# Designing an antibody Fv against a Clostridium DUF2577 domain-containing protein

Target sequence: MSKITELVSEFKKRDNPNMVGNILGTTLSITPLKIGILLNEVILDSSNCFLCSNLIENYKRNAVMEIKDYSVECSATDGRGDTISNIHISTKTNYDTVITFKDILKIGDIVLLIPDYTGQTFFVLDKVVI

Starting Fv: VH: EVQLVQSGAEVKKPGSSVKVSCKASGGTYSNYLLSWVRQAPGQGLEWMGGYVSLYGKINYAQKFQGRVTITADESTSTAYMELSSLRSEDTAVYYCARIDLEIPEGFLPPTIKKDYWGQGTLVTVSS VL: DIQMTQSPSSLSASVGDRVTITCRASQSIVYYLNWYQQKPGKAPKLLIYDASKLLSGVPSRFSGSGSGTDFTLTISSLQPEDFATYYCQQSFILPRTFGQGTKLEIK

This is the structural model for those sequences.
């Protein structure tokens, strides 16, 4: 009997096992994704573990950024080296922008995992600072 | 309180197999980790593999992949480790070790409630 | 595999001494490090997990610290029953790996 067949037989003996609720995991690898749970004895991967969009590197979101009450100082000289004074830069308050998420998830980060109803698939909701 | 009792010492010839048992007696606890660890004479500890009770998952150290088989029979509370194609360097004391986990409610990490070790099984491989 | 290197390999100390044993990992293991005690002819016993968390029943003179690659086990006031070999073990990834051990002897 193969080890895969033996493992499937064990799972069938436990068709309704005790399910782990919301748990913390440790990021062990990002590419490929690996998350450890239960003292890193169970390793989740991309087949059963899915990042929420806020944790995906280079994920992009369209947004409107409102910037209030900022000032810019600058100095300038003409081609003779004379200082140009009283330079004003107009501001506006709303900017259409694209937010790109970088360096969100790192090895060693602790993450909150939410299981689906089967207990075999997990969603990585966010990082937890503890 | 859990006690782990292992099968007795064995003397084996090179090329044969050995199967060591580890029987747990005392209370029942569904969230435990079981490990097989060996120690050659005068040497340190070496992790061979383990069993995660909650998911029935078995992990093997790659060094032993293909030679080691770990099984568990929950109905008799007995775990087994079988090592095949024995060599003289497999002479060691083989331990089963168990860690009982506590998973607190909320978003707290698992904690170790208690650890238990079997008495060890000496396996001697000689011609 | 992550190699674990302990220092020193052995040391001698007197009852009442403060003893420090160090453990270095070949890569970061965050804080996933365990400390075990083993007396001659006996099975190992877990003292500390996750670098600093003391198991119930382990005397408070034992403490652990460190993160990343460098970890320490400290016995604040050595007792006669503390003669043993001490092993660190990383629990960050599989396979679990142990340090080579530190033998603590009484003077």
């Amino acid at each position: 009997m193969s080890k895969i067949t033996e493992l499937v037989s064990e799972f069938k003996k436990r068709d309704n096992p005790n399910m782990v609720g919301n748990i913390l995991g440790t990021t062990l690898s990002i590419t490929p994704l690996k998350i450890g749970i239960l003292l890193n004895e169970v390793i989740l991967d991309s087949s059963n573990c899915f990042l929420c969009s806020n944790l995906i590197e280079n994920y992009k979101r369209n947004a409107v950024m409102e910037i209030k009450d900022y000032s810019v100082e600058c100095s300038a000289t003409d081609g003779r080296g004379d200082t140009i004074s009283n330079i004003h830069i107009s501001t506006k308050t709303n900017y259409d922008t694209v937010i790109t998420f970088k360096d969100i998830l790192k090895i060693g980060d602790i993450v909150l995992l939410i299981p689906d109803y089967t207990g075999q698939t997990f969603f990585v909701l966010d990082k937890v600072v503890i | 309180e859990v006690q782990l009792v292992q099968s007795g010492a064995e003397v084996k010839k090179p090329g044969s197999s050995v199967k060591v048992s580890c029987k747990a007696s005392g209370g029942t606890y569904s969230n435990y980790l079981l490990s097989w660890v060996r120690q050659a004479p005068g040497q340190g500890l070496e992790w061979m593999g383990g069993y995660v009770s909650l998911y029935g998952k078995i992990n093997y150290a790659q060094k032993f992949q293909g030679r080691v088989t770990i099984t568990a029979d929950e109905s008799t509370s007995t775990a087994y480790m079988e090592l095949s194609s024995l060599r003289s360097e497999d002479t060691a004391v083989y331990y089963c070790a168990r860690i009982d986990l506590e998973i607190p409610e909320g978003f707290l990490p698992p904690t170790i409630k208690k650890d238990y070790w079997g008495q060890g099984t000496l396996v001697t491989v000689s011609s | 595999d992550i190699q674990m290197t302990q220092s020193p390999s052995s040391l001698s100390a007197s009852v009442g001494d403060r003893v420090t044993i160090t453990c270095r990992a070949s890569q970061s293991i965050v804080y996933y490090l365990n400390w075990y005690q083993q007396k001659p002819g006996k099975a190992p016993k877990l003292l500390i997990y996750d670098a600093s968390k003391l198991l119930s029943g382990v005397p408070s003179r034992f403490s652990g610290s460190g993160s990343g690659t460098d970890f320490t086990l400290t016995i604040s006031s050595l007792q006669p029953e503390d003669f043993a070999t001490y092993y660190c073990q990383q629990s960050f990834i599989l396979p679990r790996t142990f340090g080579q051990g530190t033998k603590l002897e009484i003077k």

H: and L: mark the binder's heavy and light chains, and unprefixed residues belong to the target. Numbering is sequential along each chain. All structures and binding effects here are computed, not measured.

The starting design covers the target's L38 to V42 stretch. H:Y55 lies against L38 and V42, while H:L101 rests on L38 and L39. L:R96 hydrogen-bonds to the backbone of L39 and N40 and forms a salt bridge with E41. Nearby, L:Y32 hydrogen-bonds to T26 and L:F92 touches L28.

## Mutant 1

Problem: Predict how H:Y55F + H:L101I + H:L108G affects complex formation.

Solution: It is predicted to be essentially unaffected, so the starting design stays. In CDR-H2, H:F55 keeps L38 and V42 and adds L7, suggesting the ring can manage without its hydroxyl. In CDR-H3, H:I101 keeps L39 but loses L38, and position 108 only grazes L24 either way.

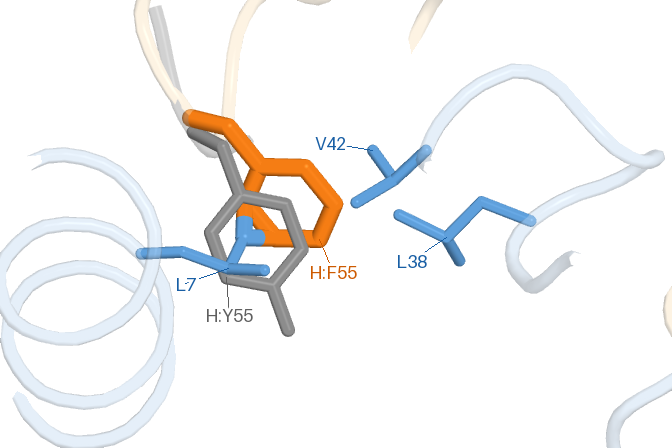
H:Y55F near L7, L38 and V42, with the old binder laid onto the new pose (old side chain gray, new orange, target blue). The close-ups each come from a single predicted structure, whose polar contacts are dashed; the discussion ignores those that don't recur across predictions.

## Mutant 2

Problem: Does H:S53P + L:I93L retain, exceed or fall short of the starting design's binding?

Solution: It is predicted to exceed it and becomes the best design so far. In CDR-L3, L:L93 reaches the hydrophobic L28, which isoleucine did not. Position H:53 makes no steady contact, though proline may stiffen CDR-H2. Either replacement could be responsible.

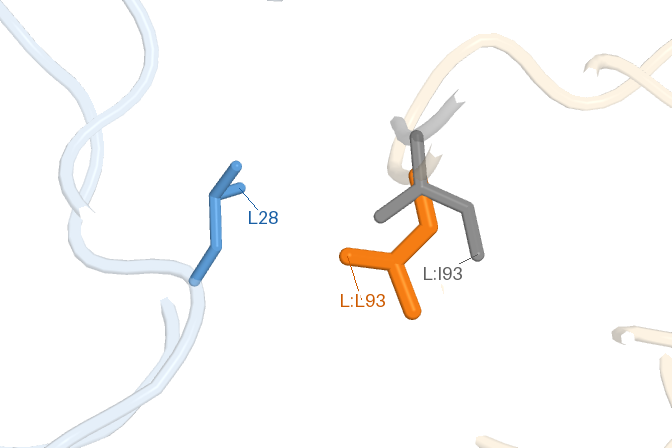
L:I93L beside L28.

## Mutant 3

Problem: Is H:V52R an upgrade over the best design so far?

Solution: No, it is a predicted downgrade. Valine in CDR-H2 sits against E41 and V42, whereas arginine keeps only V42 and forms no salt bridge. Backbone hydrogen bonds from H:N59 to E41 and L:R96 to L39 disappear, so the long side chain may crowd this spot.

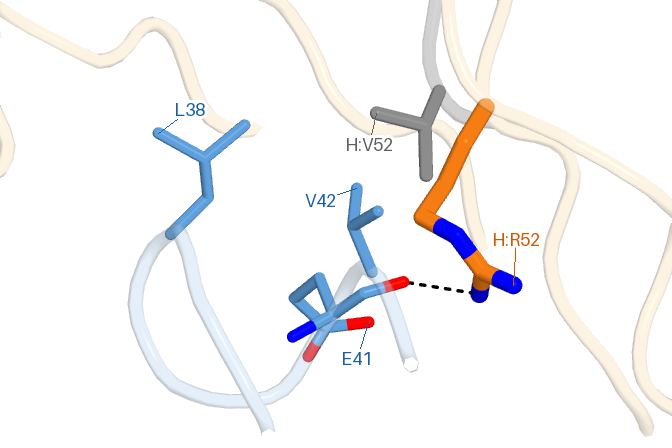
H:V52R near L38, E41 and V42.

## Mutant 4

Problem: What is the net effect of H:Y55D + H:F107Q + L:R96N?

Solution: A large net loss in binding is predicted, with no reliable placement of the binder. The replacements remove one ring from M19, I37, L38, V42 and F122, another from N22 and L112, and the charge paired with E41. Any of these losses could matter.

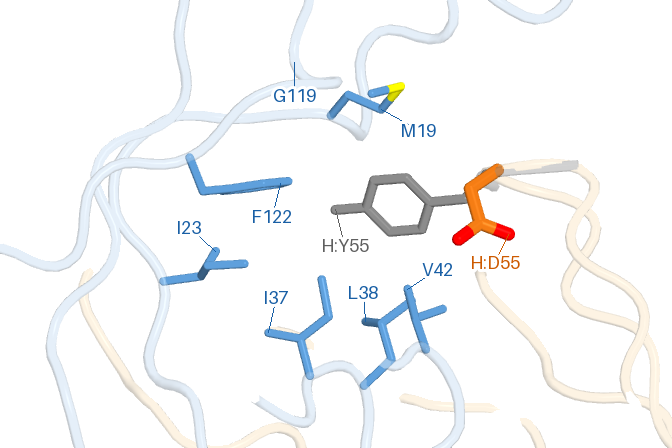
H:Y55D near M19, I37, L38, V42 and F122, with the mutant laid onto the earlier design's pose.

## Mutant 5

Problem: Predict how H:G106S + H:F107Y + L:R96S affects complex formation.

Solution: It is predicted to be disfavoured. The CDR-H3 replacements preserve a light touch on N22 at position 106 and packing against N22 and L112 at 107. L:S96, however, loses arginine's hydrogen bonds and salt bridge, the likeliest cause.

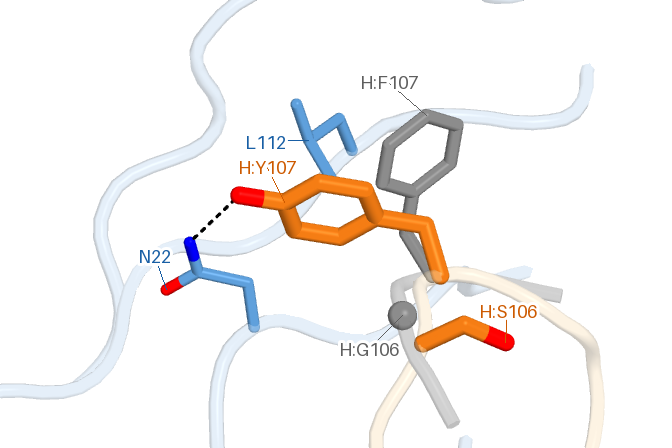
H:F107Y and H:G106S near N22 and L112.

## Mutant 6

Problem: Does L:F92V + L:R96E retain, exceed or fall short of the best design so far?

Solution: It is predicted to fall far short, and no dependable pose emerges. Valine removes the CDR-L3 ring that covered L28 and I107. Glutamate replaces E41's positive partner with a charge that would presumably repel it.

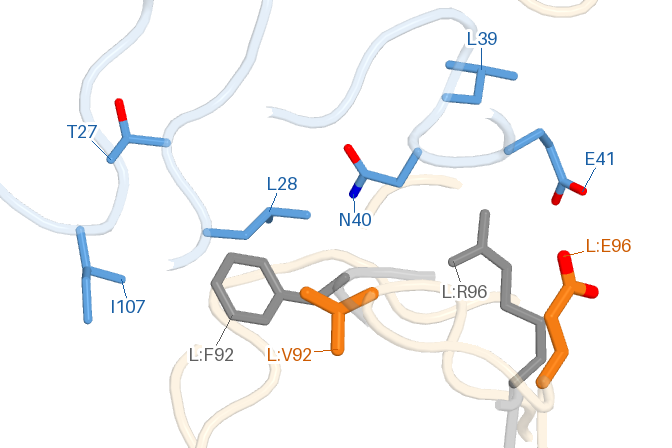
L:F92V and L:R96E near L28, L39, N40, E41 and I107.

## Mutant 7

Problem: Is H:N59K + L:L94V + L:R96N an upgrade?

Solution: No, it is a predicted downgrade, and the pose shifts. In CDR-H2, H:K59 keeps the backbone hydrogen bond to E41, adds a salt bridge with it and touches I43. But the shorter L:V94 only brushes I43, and L:N96 makes no steady contact. The new salt bridge apparently cannot offset these losses.

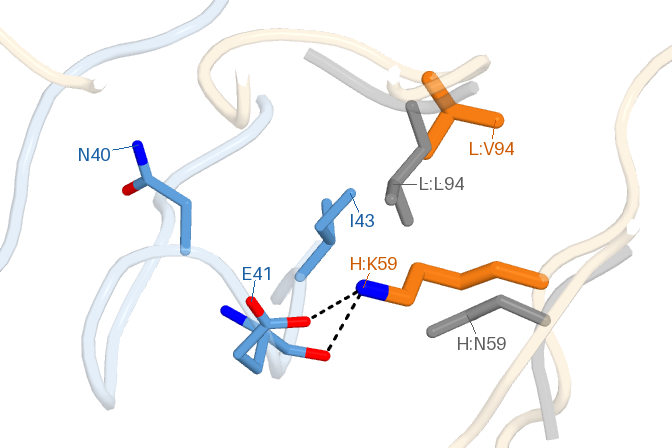
H:N59K and L:L94V near N40, E41 and I43.

## Mutant 8

Problem: What is the net effect of H:Y55F + L:Y32R + L:L94E?

Solution: A large net loss is predicted, with no trustworthy pose. Mutant 1 tolerated H:Y55F, so suspicion falls on the light chain. Arginine replaces the CDR-L1 tyrosine bonded to T26, and glutamate replaces the leucine against the hydrophobic I43.

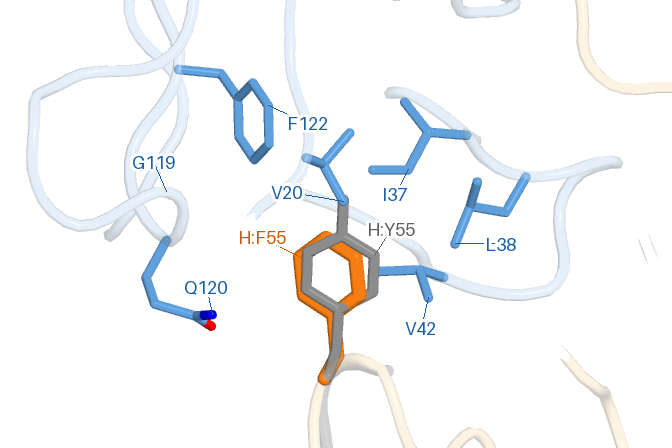
H:Y55F near V20, I37, L38, V42 and F122.

## Mutant 9

Problem: Predict how H:Y51L + L:S91D + L:L94P affects complex formation.

Solution: It is predicted to be disfavoured. In CDR-L3, L:D91 loses the backbone hydrogen bond to N40 and brings a negative charge close to E41, a plausible penalty. L:P94 still touches I43, and H:51 has no steady contact before or after.

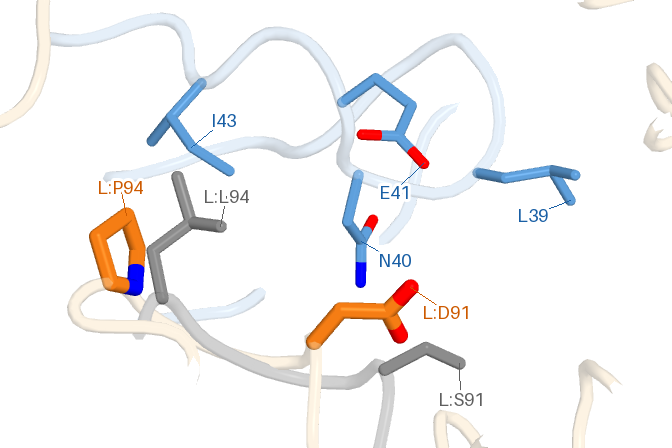
L:S91D and L:L94P near L39, N40, E41 and I43.

## Mutant 10

Problem: Does H:Y55L + H:G106R + L:L93V retain, exceed or fall short of the best design so far?

Solution: It is predicted to fall short. H:L55 holds L38 and V42 but gives up M19, I37 and F122. L:V93 no longer reaches L28, and H:R106 finds no steady partner. Reduced hydrophobic coverage probably contributes.

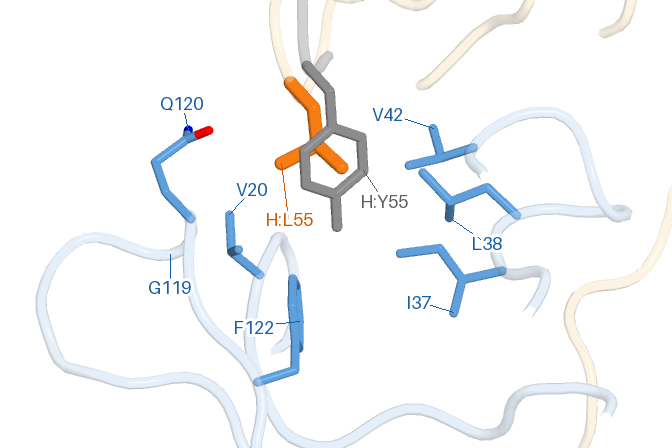
H:Y55L near I37, L38, V42 and F122.

## Mutant 11

Problem: Is L:S91E + L:R96Y an upgrade?

Solution: No, it is a predicted downgrade. Both positions keep their backbone hydrogen bonds, but L:Y96 rests against E41 without a salt bridge, and L:E91 puts a like charge nearby. Charge therefore seems to matter beyond hydrogen bonding.

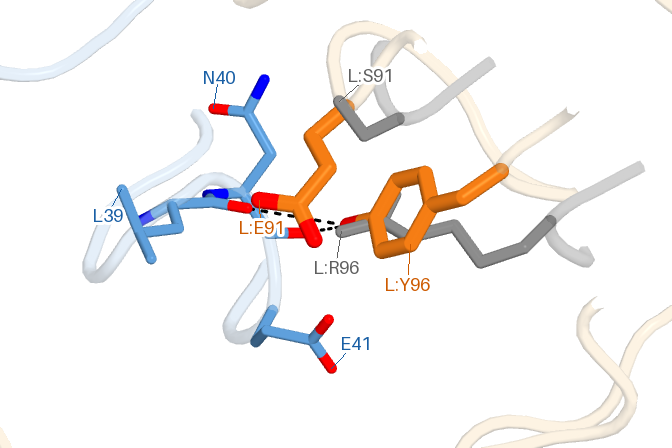
L:R96Y and L:S91E near L39, N40 and E41.

## Mutant 12

Problem: What is the net effect of H:L33R?

Solution: A net gain is predicted, making this the best design so far. In CDR-H1, arginine keeps leucine's packing against E41 and adds a salt bridge, the likely benefit. The pose shifts, bringing H:L54 into a backbone hydrogen bond with Q120 and H:Y55 against V20. The two hydrogen bonds lost in mutant 3 go here too, evidently at an affordable cost.

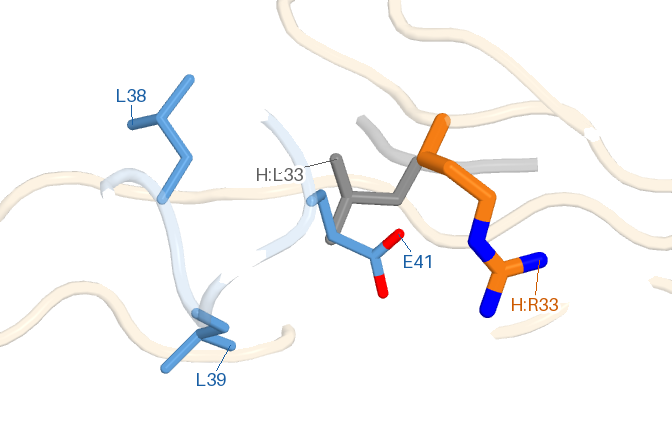
H:L33R near L38, L39 and E41.

## Mutant 13

Problem: Predict how H:R33Q + H:F107L + L:Y32N affects complex formation.

Solution: It is predicted to be disfavoured. H:Q33 touches E41 but lacks the salt bridge, and L:N32 hydrogen-bonds to N40 but abandons T26. H:L107 keeps N22, L24 and L112, so the other two replacements are likelier causes.

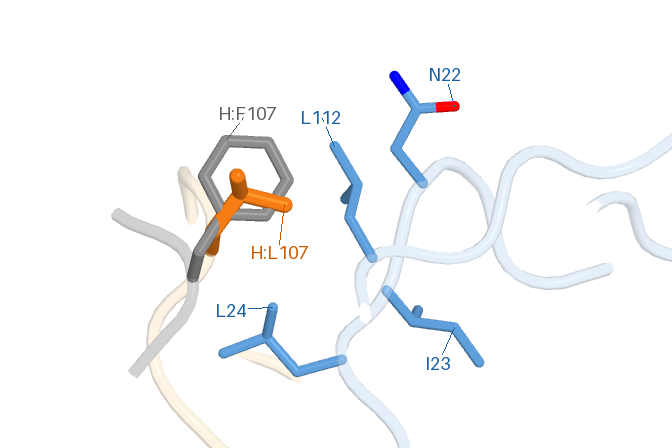
H:F107L near N22, L24 and L112.

## Mutant 14

Problem: Does H:R33D + L:S91A + L:L93I retain, exceed or fall short of the best design so far?

Solution: It is predicted to fall short. H:D33 trades the salt bridge for a like charge beside E41, probably the main cost. L:A91 preserves the backbone hydrogen bond to N40, while L:I93 loses an already faint contact with L28.

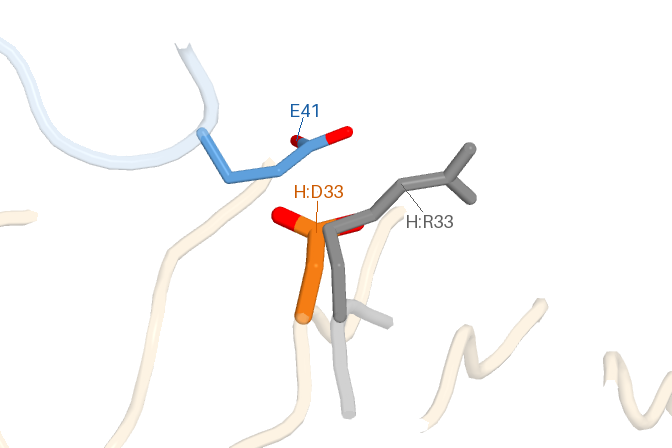
H:R33D beside E41.

## Mutant 15

Problem: Is H:L54F + H:P109L + L:S91A an upgrade?

Solution: Yes, it is a predicted upgrade and becomes the best design so far. The pose shifts, and H:F54 spreads over N18, M19 and G119 while keeping its backbone bond to Q120. In CDR-H3, H:L109 reaches L24, which proline no longer steadily touched. L:A91 keeps the N40 bond. Added packing may explain the gain, though no replacement is tested alone.

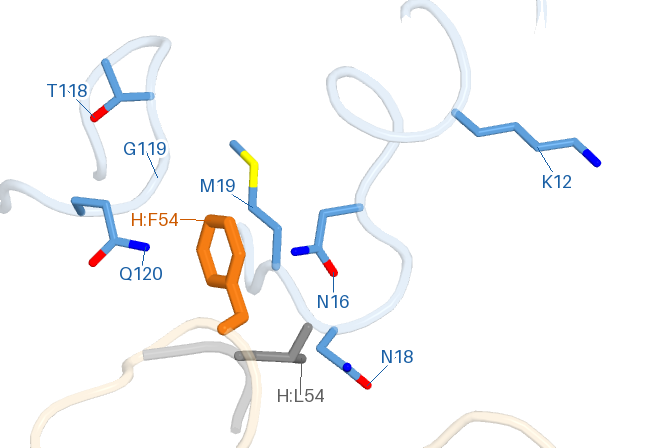
H:L54F near N18, M19, G119 and Q120.

## Mutant 16

Problem: What is the net effect of H:K114R + L:V30L?

Solution: Essentially no net effect is predicted, and neither replacement is kept. In CDR-L1, L:L30 settles against I107, which valine only grazed. H:114 has no steady contact either way. Meanwhile H:F54 loses M19 and G119, perhaps offsetting the new packing.

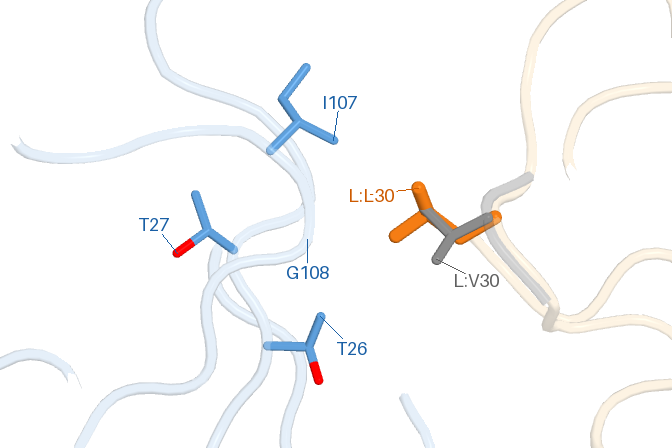
L:V30L near I107 and G108.

## What this target wants from a binder

The best design overall is mutant 15, carrying H:L33R + H:S53P + H:L54F + H:P109L + L:S91A + L:I93L. It is predicted to bind far better than the start, with moderate confidence in the modelled interface.

Final Fv: VH: EVQLVQSGAEVKKPGSSVKVSCKASGGTYSNYRLSWVRQAPGQGLEWMGGYVPFYGKINYAQKFQGRVTITADESTSTAYMELSSLRSEDTAVYYCARIDLEIPEGFLLPTIKKDYWGQGTLVTVSS VL: DIQMTQSPSSLSASVGDRVTITCRASQSIVYYLNWYQQKPGKAPKLLIYDASKLLSGVPSRFSGSGSGTDFTLTISSLQPEDFATYYCQQAFLLPRTFGQGTKLEIK

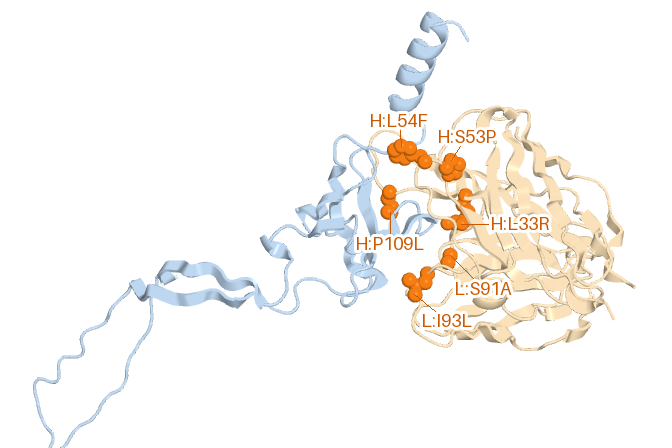
The final complex, with the target pale blue, the binder pale orange and side chains that differ from the start as orange spheres.

The predictions favour arginines at H:33 and L:96, both paired with E41. The evidence is cleanest for H:33, tested alone. Every mutant lacking L:R96 fares worse, though each carries other replacements.

Around this pair, the predictions favour aromatic rings at H:54 against N18 and M19, H:55 against L38 and V42, L:32 against T26, and L:92 against L28 and I107. Leucines suit H:109, L:93 and L:94, meeting L24, L28 and I43 respectively. A small neutral residue suits L:91, which bonds to N40 through its backbone.

They argue against acidic residues near E41, at H:33, L:91 or L:96, and against shrinking or charging the side chains on hydrophobic patches. Positive charge also needs the right position, since H:52 fares better with valine than with arginine.